# Antibody contacts on a fungal CENP-V/GFA domain

The target is a CENP-V/GFA domain-containing protein from the Aspergillaceae. The site spans its N-terminal tail, several loops and a strand near its C-terminus.

Target sequence: MSFFPTPTSERSTHQGSCHCGAVRFHFSLSPPLSEYPVVNCNCSICSKNGYLLVYPSLKDFTLESGDETIRTHQFGRHQAKHEFCGTCGSSCFIRLVGEDAPSIVAVNVRLLEECDLDKLNYKKVDGRSF

Starting antibody Fv: VH: DVQLQESGPSLVKPSQTLSLTCSVTGDIKSIYGLSWIRKFPGNRLEYMGYVDFNGGSLYNPSLKSRISITRDTSKNQYYLDLNSVTTEDTATYYCANMSFGYWGQGTLVTVSA VL: DIVLTQSPATLSVTPGNSVSLSCRASQSVGKFVHWYQQKSHESPRLLIKYTKHRDSGIPSRFSGSGSGTDFTLSINSVETEDFGMYFCQQEGYDLPTFGGGTKLEIK

The two are predicted to dock like this:
């Protein structure tokens, strides 16, 4: 079992933006998105923000614009930064805090361009039981 | 590469607590958590649970009242405690990384009076 | 719990012949099935991840296919080093589960 999928020999590349366009980004994934276990967690923050998450490596992720527009929400032990567009409110990314945190970023696939959410493969996570 | 090694007693009496250690060497920064899996006589594998890089854990519901998985980051060690064991807990116990790409060699624990 | 049923329980084969091992899930697991080999007195070895992707160092004679509930591990031209146990495992839910295994033995 894996929190973050181990890369395979295949990759896919994706672009996305918030609703207003101020936040723009691209990344690549392995395994490809069509085979990726996209996380659908039922915990409070994930439900309220509408997260459907993938976890590209930071080296494979580029924020193209909107760094100055992004606002952050933290709670509990402040181990994760929940990033959203300060203009339109779109829930964009989760960044992990700490020296021991893996070098990944969580990306909400609802923001991807040219993506049919109904054709993705979801891994269901019961976060309410934690 | 990372190396995983289980250690602990090979014999435990019924009603006692089974306690095992997984020691991690090599590329320890590539480990973002650790899982325990056991193999019963007859080759059935059972996922027991994990502890992640934040100390969060998930346990198999069938074990949830009896199991604890913890870690000591200063020692690069992970621990399994299974309370109130019976002979049905006799198995080979493995630790593995989160993707199950690296496994320890396994340790047989026999629960017997 | 997602039950994975592997068949056959034992498969006898002459080296050089090809075989297919079946794994059926009690409900859909998408493409999130992995395959492991375990030889006597050894730890499980990851062979195939996400249905079809060989792990590093796995010979090309191993391949996987399937989706949803039906998955297959194929071994083309079985070699003597391939005999042992084979397990499937699902990652479609938080709790991983394993199949009961198929023993591949020399005919």
């Amino acid at each position: 079992m894996s929190f973050f999928p181990t890369p395979t020999s295949e990759r896919s590349t994706h672009q996305g933006s918030c609703h207003c366009g101020a936040v723009r980004f691209h990344f690549s994934l392995s395994p490809p998105l069509s085979e990726y276990p996209v996380v659908n967690c039922n915990c409070s923050i994930c439900s309220k923000n509408g997260y459907l998450l993938v976890y590209p490596s930071l080296k494979d992720f580029t924020l193209e614009s909107g760094d100055e527009t992004i606002r952050t929400h933290q709670f509990g032990r402040h181990q994760a930064k929940h990033e959203f567009c300060g203009t339109c409110g779109s829930s964009c990314f989760i960044r992990l805090v700490g020296e021991d945190a893996p070098s990944i970023v969580a990306v909400n696939v609802r923001l991807l361009e040219e993506c049919d959410l109904d054709k993705l493969n979801y891994k269901k996570v019961d976060g309410r039981s934690f | 590469d990372v190396q995983l090694q289980e250690s602990g007693p090979s014999l435990v009496k019924p009603s006692q607590t089974l306690s095992l250690t997984c020691s991690v060497t090599g590329d320890i920064k590539s480990i973002y958590g650790l899982s325990w899996i056991r193999k019963f006589p007859g080759n059935r594998l059972e996922y027991m649970g994990y502890v992640d890089f934040n100390g969060g854990s998930l346990y198999n519901p069938s074990l949830k009242s009896r199991i604890s998985i913890t870690r000591d980051t200063s020692k690069n060690q992970y621990y399994l405690d299974l309370n109130s064991v019976t002979t049905e807990d006799t198995a080979t116990y493995y630790c593995a990384n989160m993707s199950f790409g690296y496994w320890g060699q396994g340790t047989l624990v026999t629960v017997s009076a | 719990d997602i039950v994975l049923t592997q068949s056959p329980a034992t498969l006898s084969v002459t080296p050089g012949n090809s075989v297919s091992l079946s794994c059926r899930a009690s409900q859909s697991v998408g493409k999130f099935v992995h395959w492991y080999q375990q030889k006597s007195h050894e730890s499980p070895r990851l062979l195939i991840k996400y249905t079809k992707h060989r792990d590093s160092g796995i010979p090309s004679r191993f391949s996987g296919s399937g989706s949803g509930t039906d998955f297959t591990l194929s071994i083309n031209s079985v070699e003597t080093e391939d005999f042992g146990m084979y397990f499937c495992q699902q990652e479609g839910y938080d709790l991983p589960t394993f199949g009961g295994g198929t023993k591949l033995e020399i005919k």

Numbering is sequential along each chain. Antibody residues are labelled heavy or light, and unlabelled residues belong to the target. All structures and binding effects here are computed, and however plausible, none has been measured.

## Light CDR3 and the target strand

Round 1 makes light G92A, at a glycine that only grazes Y122, K123 and K124. Predicted binding is unchanged, so the starting design remains the current lead. The alanine forms a backbone hydrogen bond with K124, but heavy M98 loses one with M1, perhaps cancelling the gain.

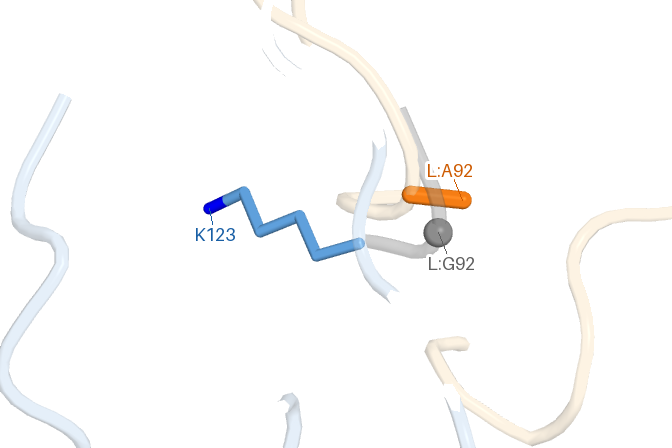
Light G92A near K123, with the old side chain gray, the new one orange and the target blue. These views use one predicted model apiece and draw its polar contacts as dashes; the text follows the consensus of the predictions, so the two can differ.

Round 2 puts a ring in the same lightly engaged spot with light G92F. It ranks worse and is dropped. Phenylalanine gains no real contact, suggesting that this position tolerates a methyl group but has no use for bulk.

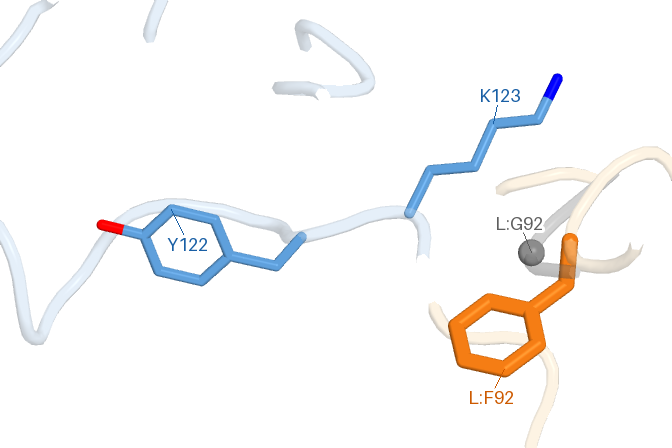
Light G92F beside Y122 and K123.

## The tail and the proline-containing loops

Round 3 pairs heavy Y32N with heavy M98N. The tyrosine rests against P102, while the methionine contacts M1 and S2 and hydrogen-bonds to their backbone. The prediction hardly moves, and the current lead stays. Heavy N32 touches F4 and P102, whereas heavy N98 largely lets go of the tail. Either both changes matter little or they offset each other.

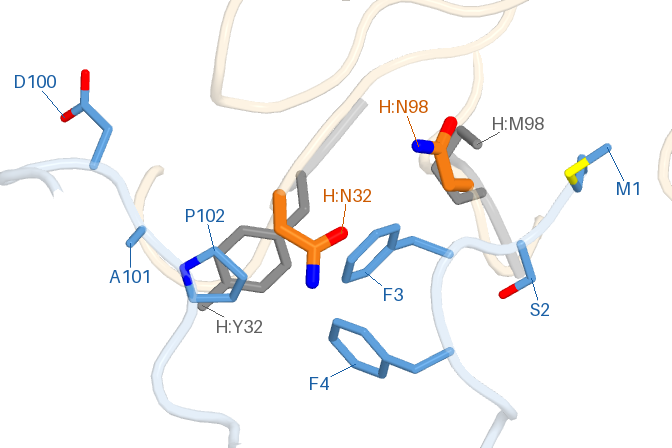
Heavy Y32N and M98N near M1 to F4 and D100 to P102.

Round 4 combines heavy Y32R, heavy L58I and light Y50G. The original residues meet P102, F130 and the P5/P31/P37 cluster, respectively. The modelled interface deteriorates sharply, and the edits are discarded. No reliable pose emerges, so the new contacts are unknown. Stripping a ring from the proline cluster is a plausible cause, but no edit is tested alone.

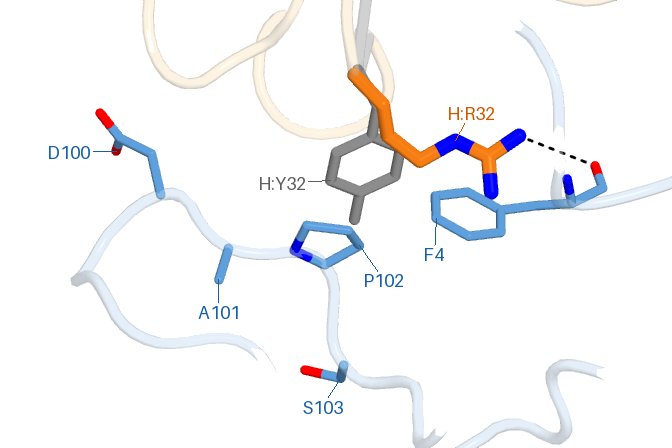
Heavy Y32R with F4 and D100 to S103.

## Light CDR2 and the acidic patch

Round 5 makes light K52R, replacing a lysine that forms a salt bridge with E35. This is predicted to boost binding and becomes the current lead. Arginine keeps E35 and also pairs with E10, probably because its broad guanidinium group can span neighboring carboxylates. The gain comes despite heavy M98 losing contact with M1.

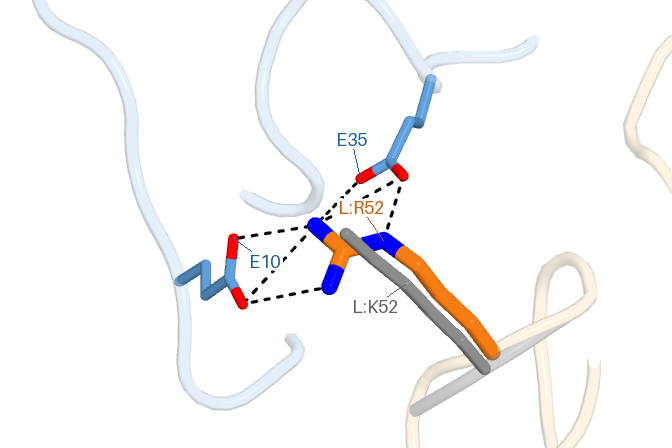
Light K52R with E10 and E35.

## The tail and the strand

Round 6 joins heavy S99N to light Y93T. The serine hydrogen-bonds to T6, and the tyrosine merely brushes K123 and K124. The pair comes out ahead in the prediction, and both are carried forward. Heavy N99 keeps the hydrogen bond and sits more snugly against T6, while light T93 remains peripheral. The closer fit may explain the gain, though the edits cannot be separated.

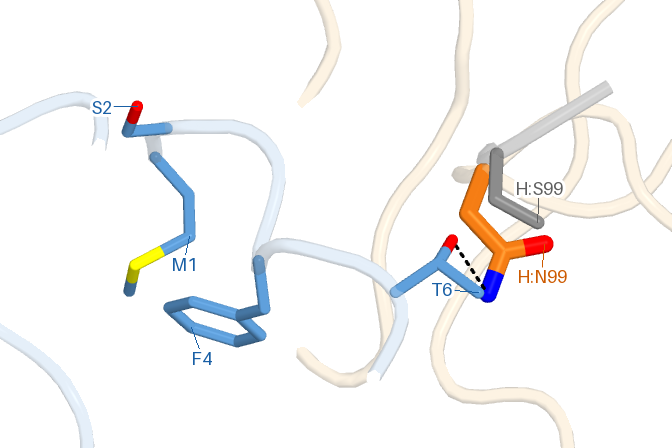
Heavy S99N near M1, S2, F4 and T6.

Round 7 introduces heavy F53N, light F32H and light D94G. Heavy F53 lies against M1, L96 and D100 to P102, and light F32 against Y36, P37, N121 and K123. Light D94 touches V125 and hydrogen-bonds to the D126 backbone. Predicted binding is greatly reduced, so the set is dropped. Heavy N53 and light G94 give up nearly all those contacts. New hydrogen bonds, from light H32 to the Y36 backbone and light G92 to K124, apparently cannot compensate.

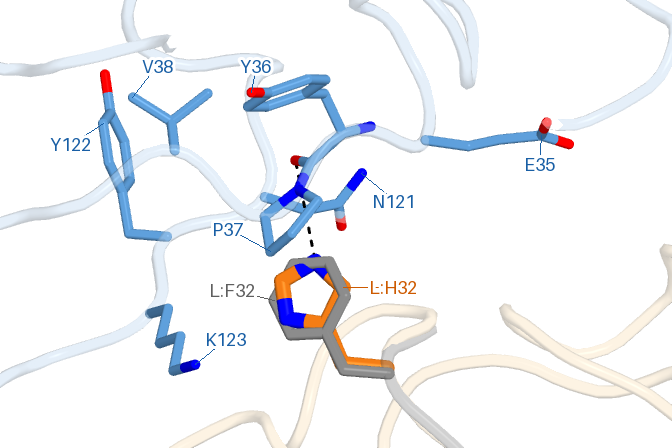
Light F32H among E35 to V38 and N121 to K123.

Round 8 tries light F32Y with light K49Y. The phenylalanine sits between the P37 loop and the strand, while the framework lysine touches T6 and hydrogen-bonds to the P7 backbone. This design ranks far worse and is set aside. Light Y49 preserves the lysine's contacts, and light Y32 bonds to the E35 and Y36 backbone but leaves K123. Some heavy-chain contacts also slip. Extra bulk may shift the fit, but the contacts do not explain so large a drop.

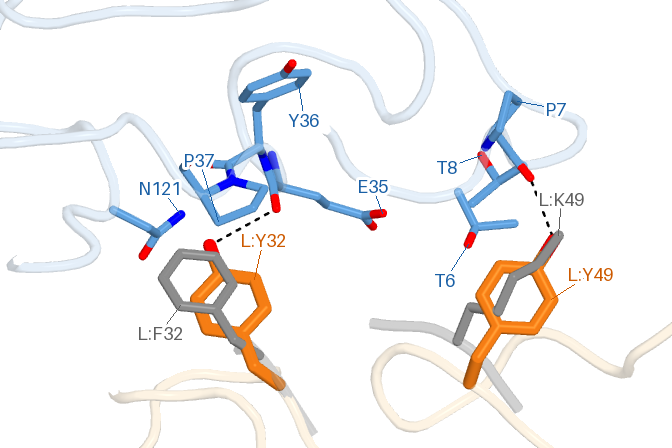
Light F32Y and K49Y with T6 to T8, E35 to P37 and N121.

Round 9 makes heavy N99K, at the asparagine bonded to T6. The edit is predicted to diminish binding, so asparagine stays. Lysine stretches along F4, P5 and T6 without the hydrogen bond. Serine and asparagine both make that bond, suggesting that a short polar group fits best.

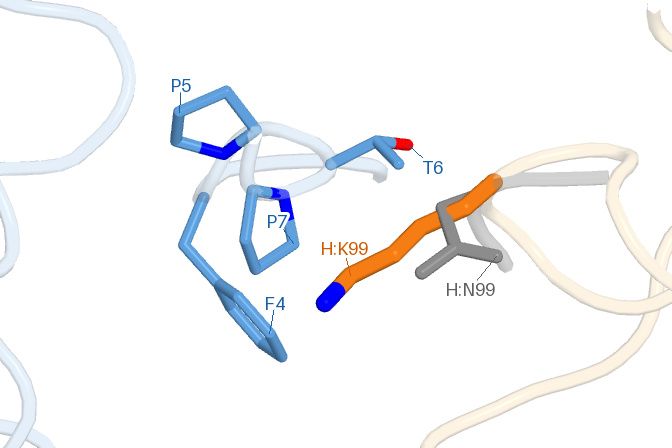
Heavy N99K alongside F4 to P7.

## Around K123 and the start of the tail

Round 10 combines heavy M98E, light F32L and light E91D. Heavy M98 now contacts F3, light F32 still spans Y36, P37, N121 and K123, and light E91 forms a salt bridge with K123. Predicted binding is improved, making this the current lead.

Heavy E98 scarcely meets the tail, light L32 keeps P37, N121 and K123, and light D91 retains the salt bridge. Light K31 gains contact with E35 and a backbone hydrogen bond to N121, and heavy F100 reaches M1, although heavy R71 loses its salt bridge with D100. The smaller light-chain side chains may let the strand settle closer.

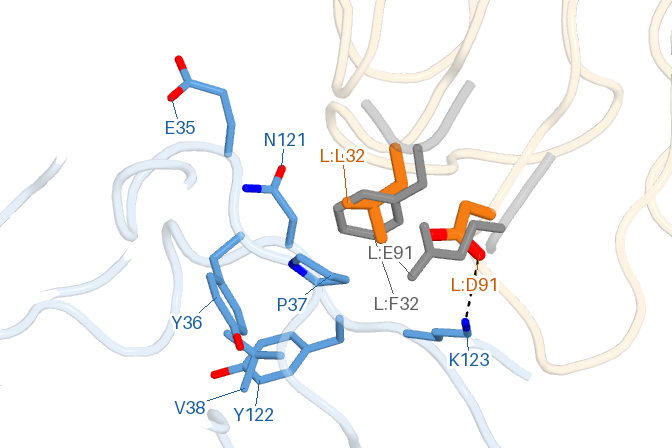
Light F32L and E91D near E35 to V38 and N121 to K123.

Round 11 tests heavy E98F, where glutamate only skims M1 and S2. The design ranks about level, and glutamate is kept. Phenylalanine lies against M1, S2 and F4, yet added contact with this possibly flexible tail seems to count for little.

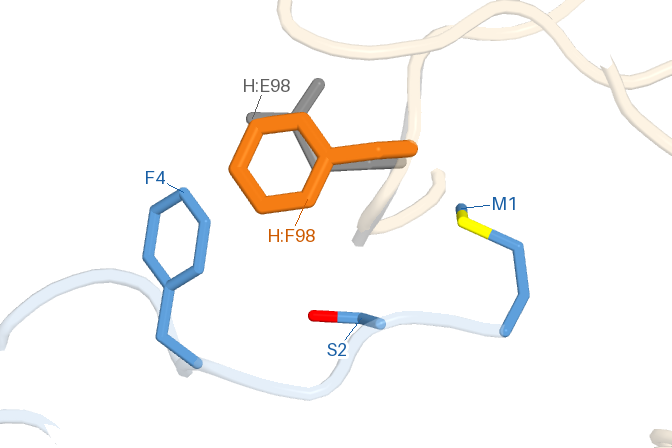
Heavy E98F with M1, S2 and F4.

Round 12 pairs heavy S35R with light D94L. The serine hardly reaches M1, whereas light D94 touches V125 and hydrogen-bonds to the backbone of K124 and D126. The pair comes out behind in the prediction and is not retained. Heavy R35 only grazes S2. Light L94 meets F3, V125 and F130 but forfeits the hydrogen bonds, which may be the costlier change.

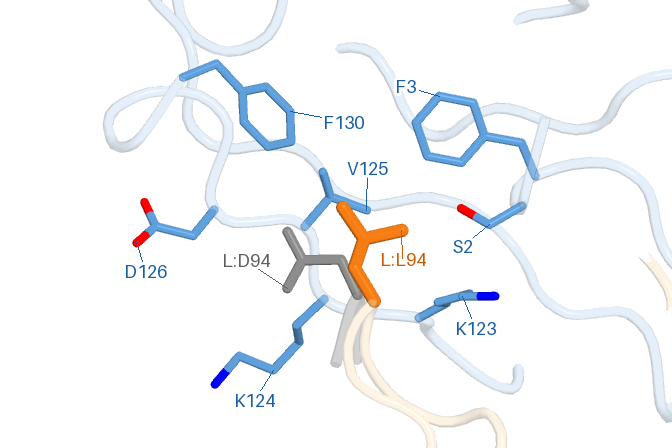
Light D94L near F3, K123 to D126 and F130.

Round 13 reverses one earlier edit with light L32F, at the leucine touching P37, N121 and K123. The modelled interface deteriorates, so leucine stays. The ring regains Y36, but light K31 loses N121 and light D91 loses its salt bridge with K123. This single change supports a real role for leucine in round 10, probably by leaving its neighbors room to engage the strand.

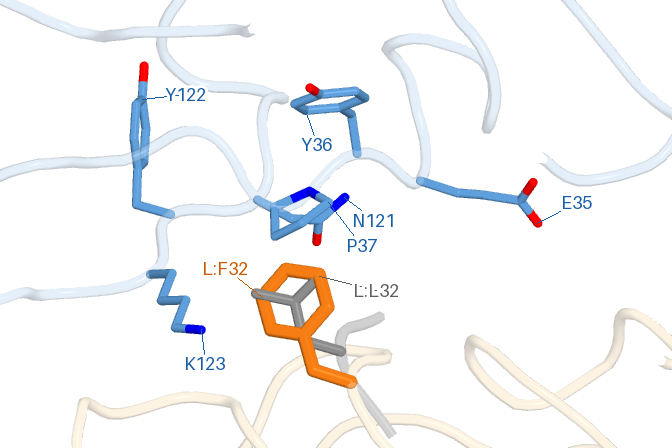
Light L32F between E35 to P37 and N121 to K123.

## Heavy CDR2 and light CDR3

Round 14 makes heavy F53L and light T93Y. The phenylalanine covers A101 and P102, and the threonine sits loosely by K123 and K124. The design ranks worse and is dropped. Light Y93 gains contact with K124, but heavy L53 finds no stable partner and heavy F100 leaves M1. Losing the flat ring against proline is a likely cause, though neither edit is isolated.

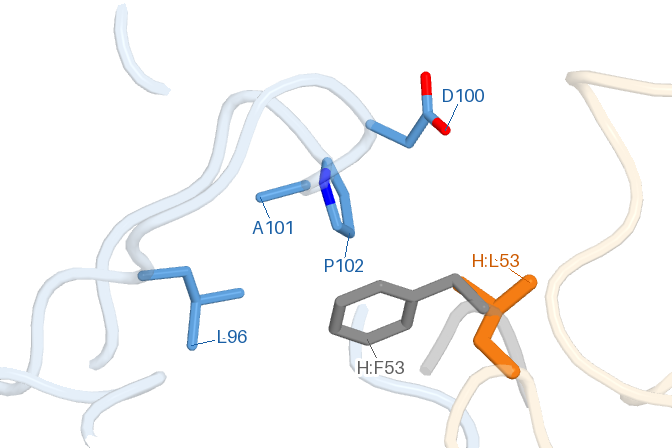
Heavy F53L near L96 and D100 to P102.

## The whole interface

The best design comes from round 10 and carries heavy M98E and S99N with light F32L, K52R, E91D and Y93T. It ranks far better than the start, with a confidently predicted interface.

Final Fv: VH: DVQLQESGPSLVKPSQTLSLTCSVTGDIKSIYGLSWIRKFPGNRLEYMGYVDFNGGSLYNPSLKSRISITRDTSKNQYYLDLNSVTTEDTATYYCANENFGYWGQGTLVTVSA VL: DIVLTQSPATLSVTPGNSVSLSCRASQSVGKLVHWYQQKSHESPRLLIKYTRHRDSGIPSRFSGSGSGTDFTLSINSVETEDFGMYFCQQDGTDLPTFGGGTKLEIK

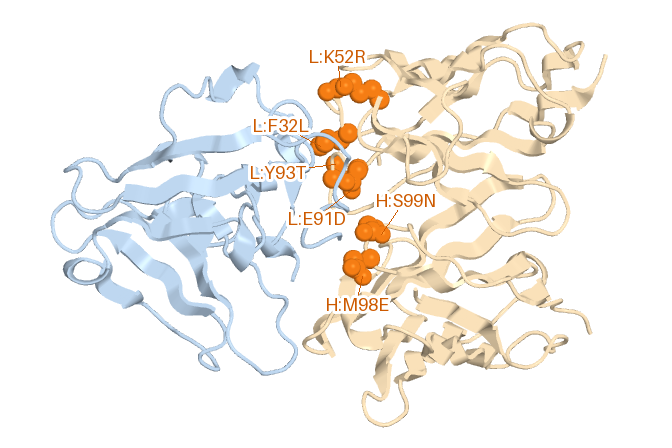
The final complex, with the target pale blue, the antibody pale orange and the changed side chains as orange spheres.

The predictions favor matched charges: arginine at light 52 for E10 and E35, and an acid at light 91 for K123. They favor compact, nonpolar leucine at light 32 and a short hydrogen-bonding side chain at heavy 99 for T6.

On weaker evidence from combined edits, they favor keeping the rings of light Y50 and heavy F53 against the target's prolines, and light D94 along the backbone around V125. Heavy 98 appears permissive. The changes to avoid are bulk at light 92, rings at light 32, lysine at heavy 99, and trading hydrogen bonds at T6 or D126 for nonpolar contact alone.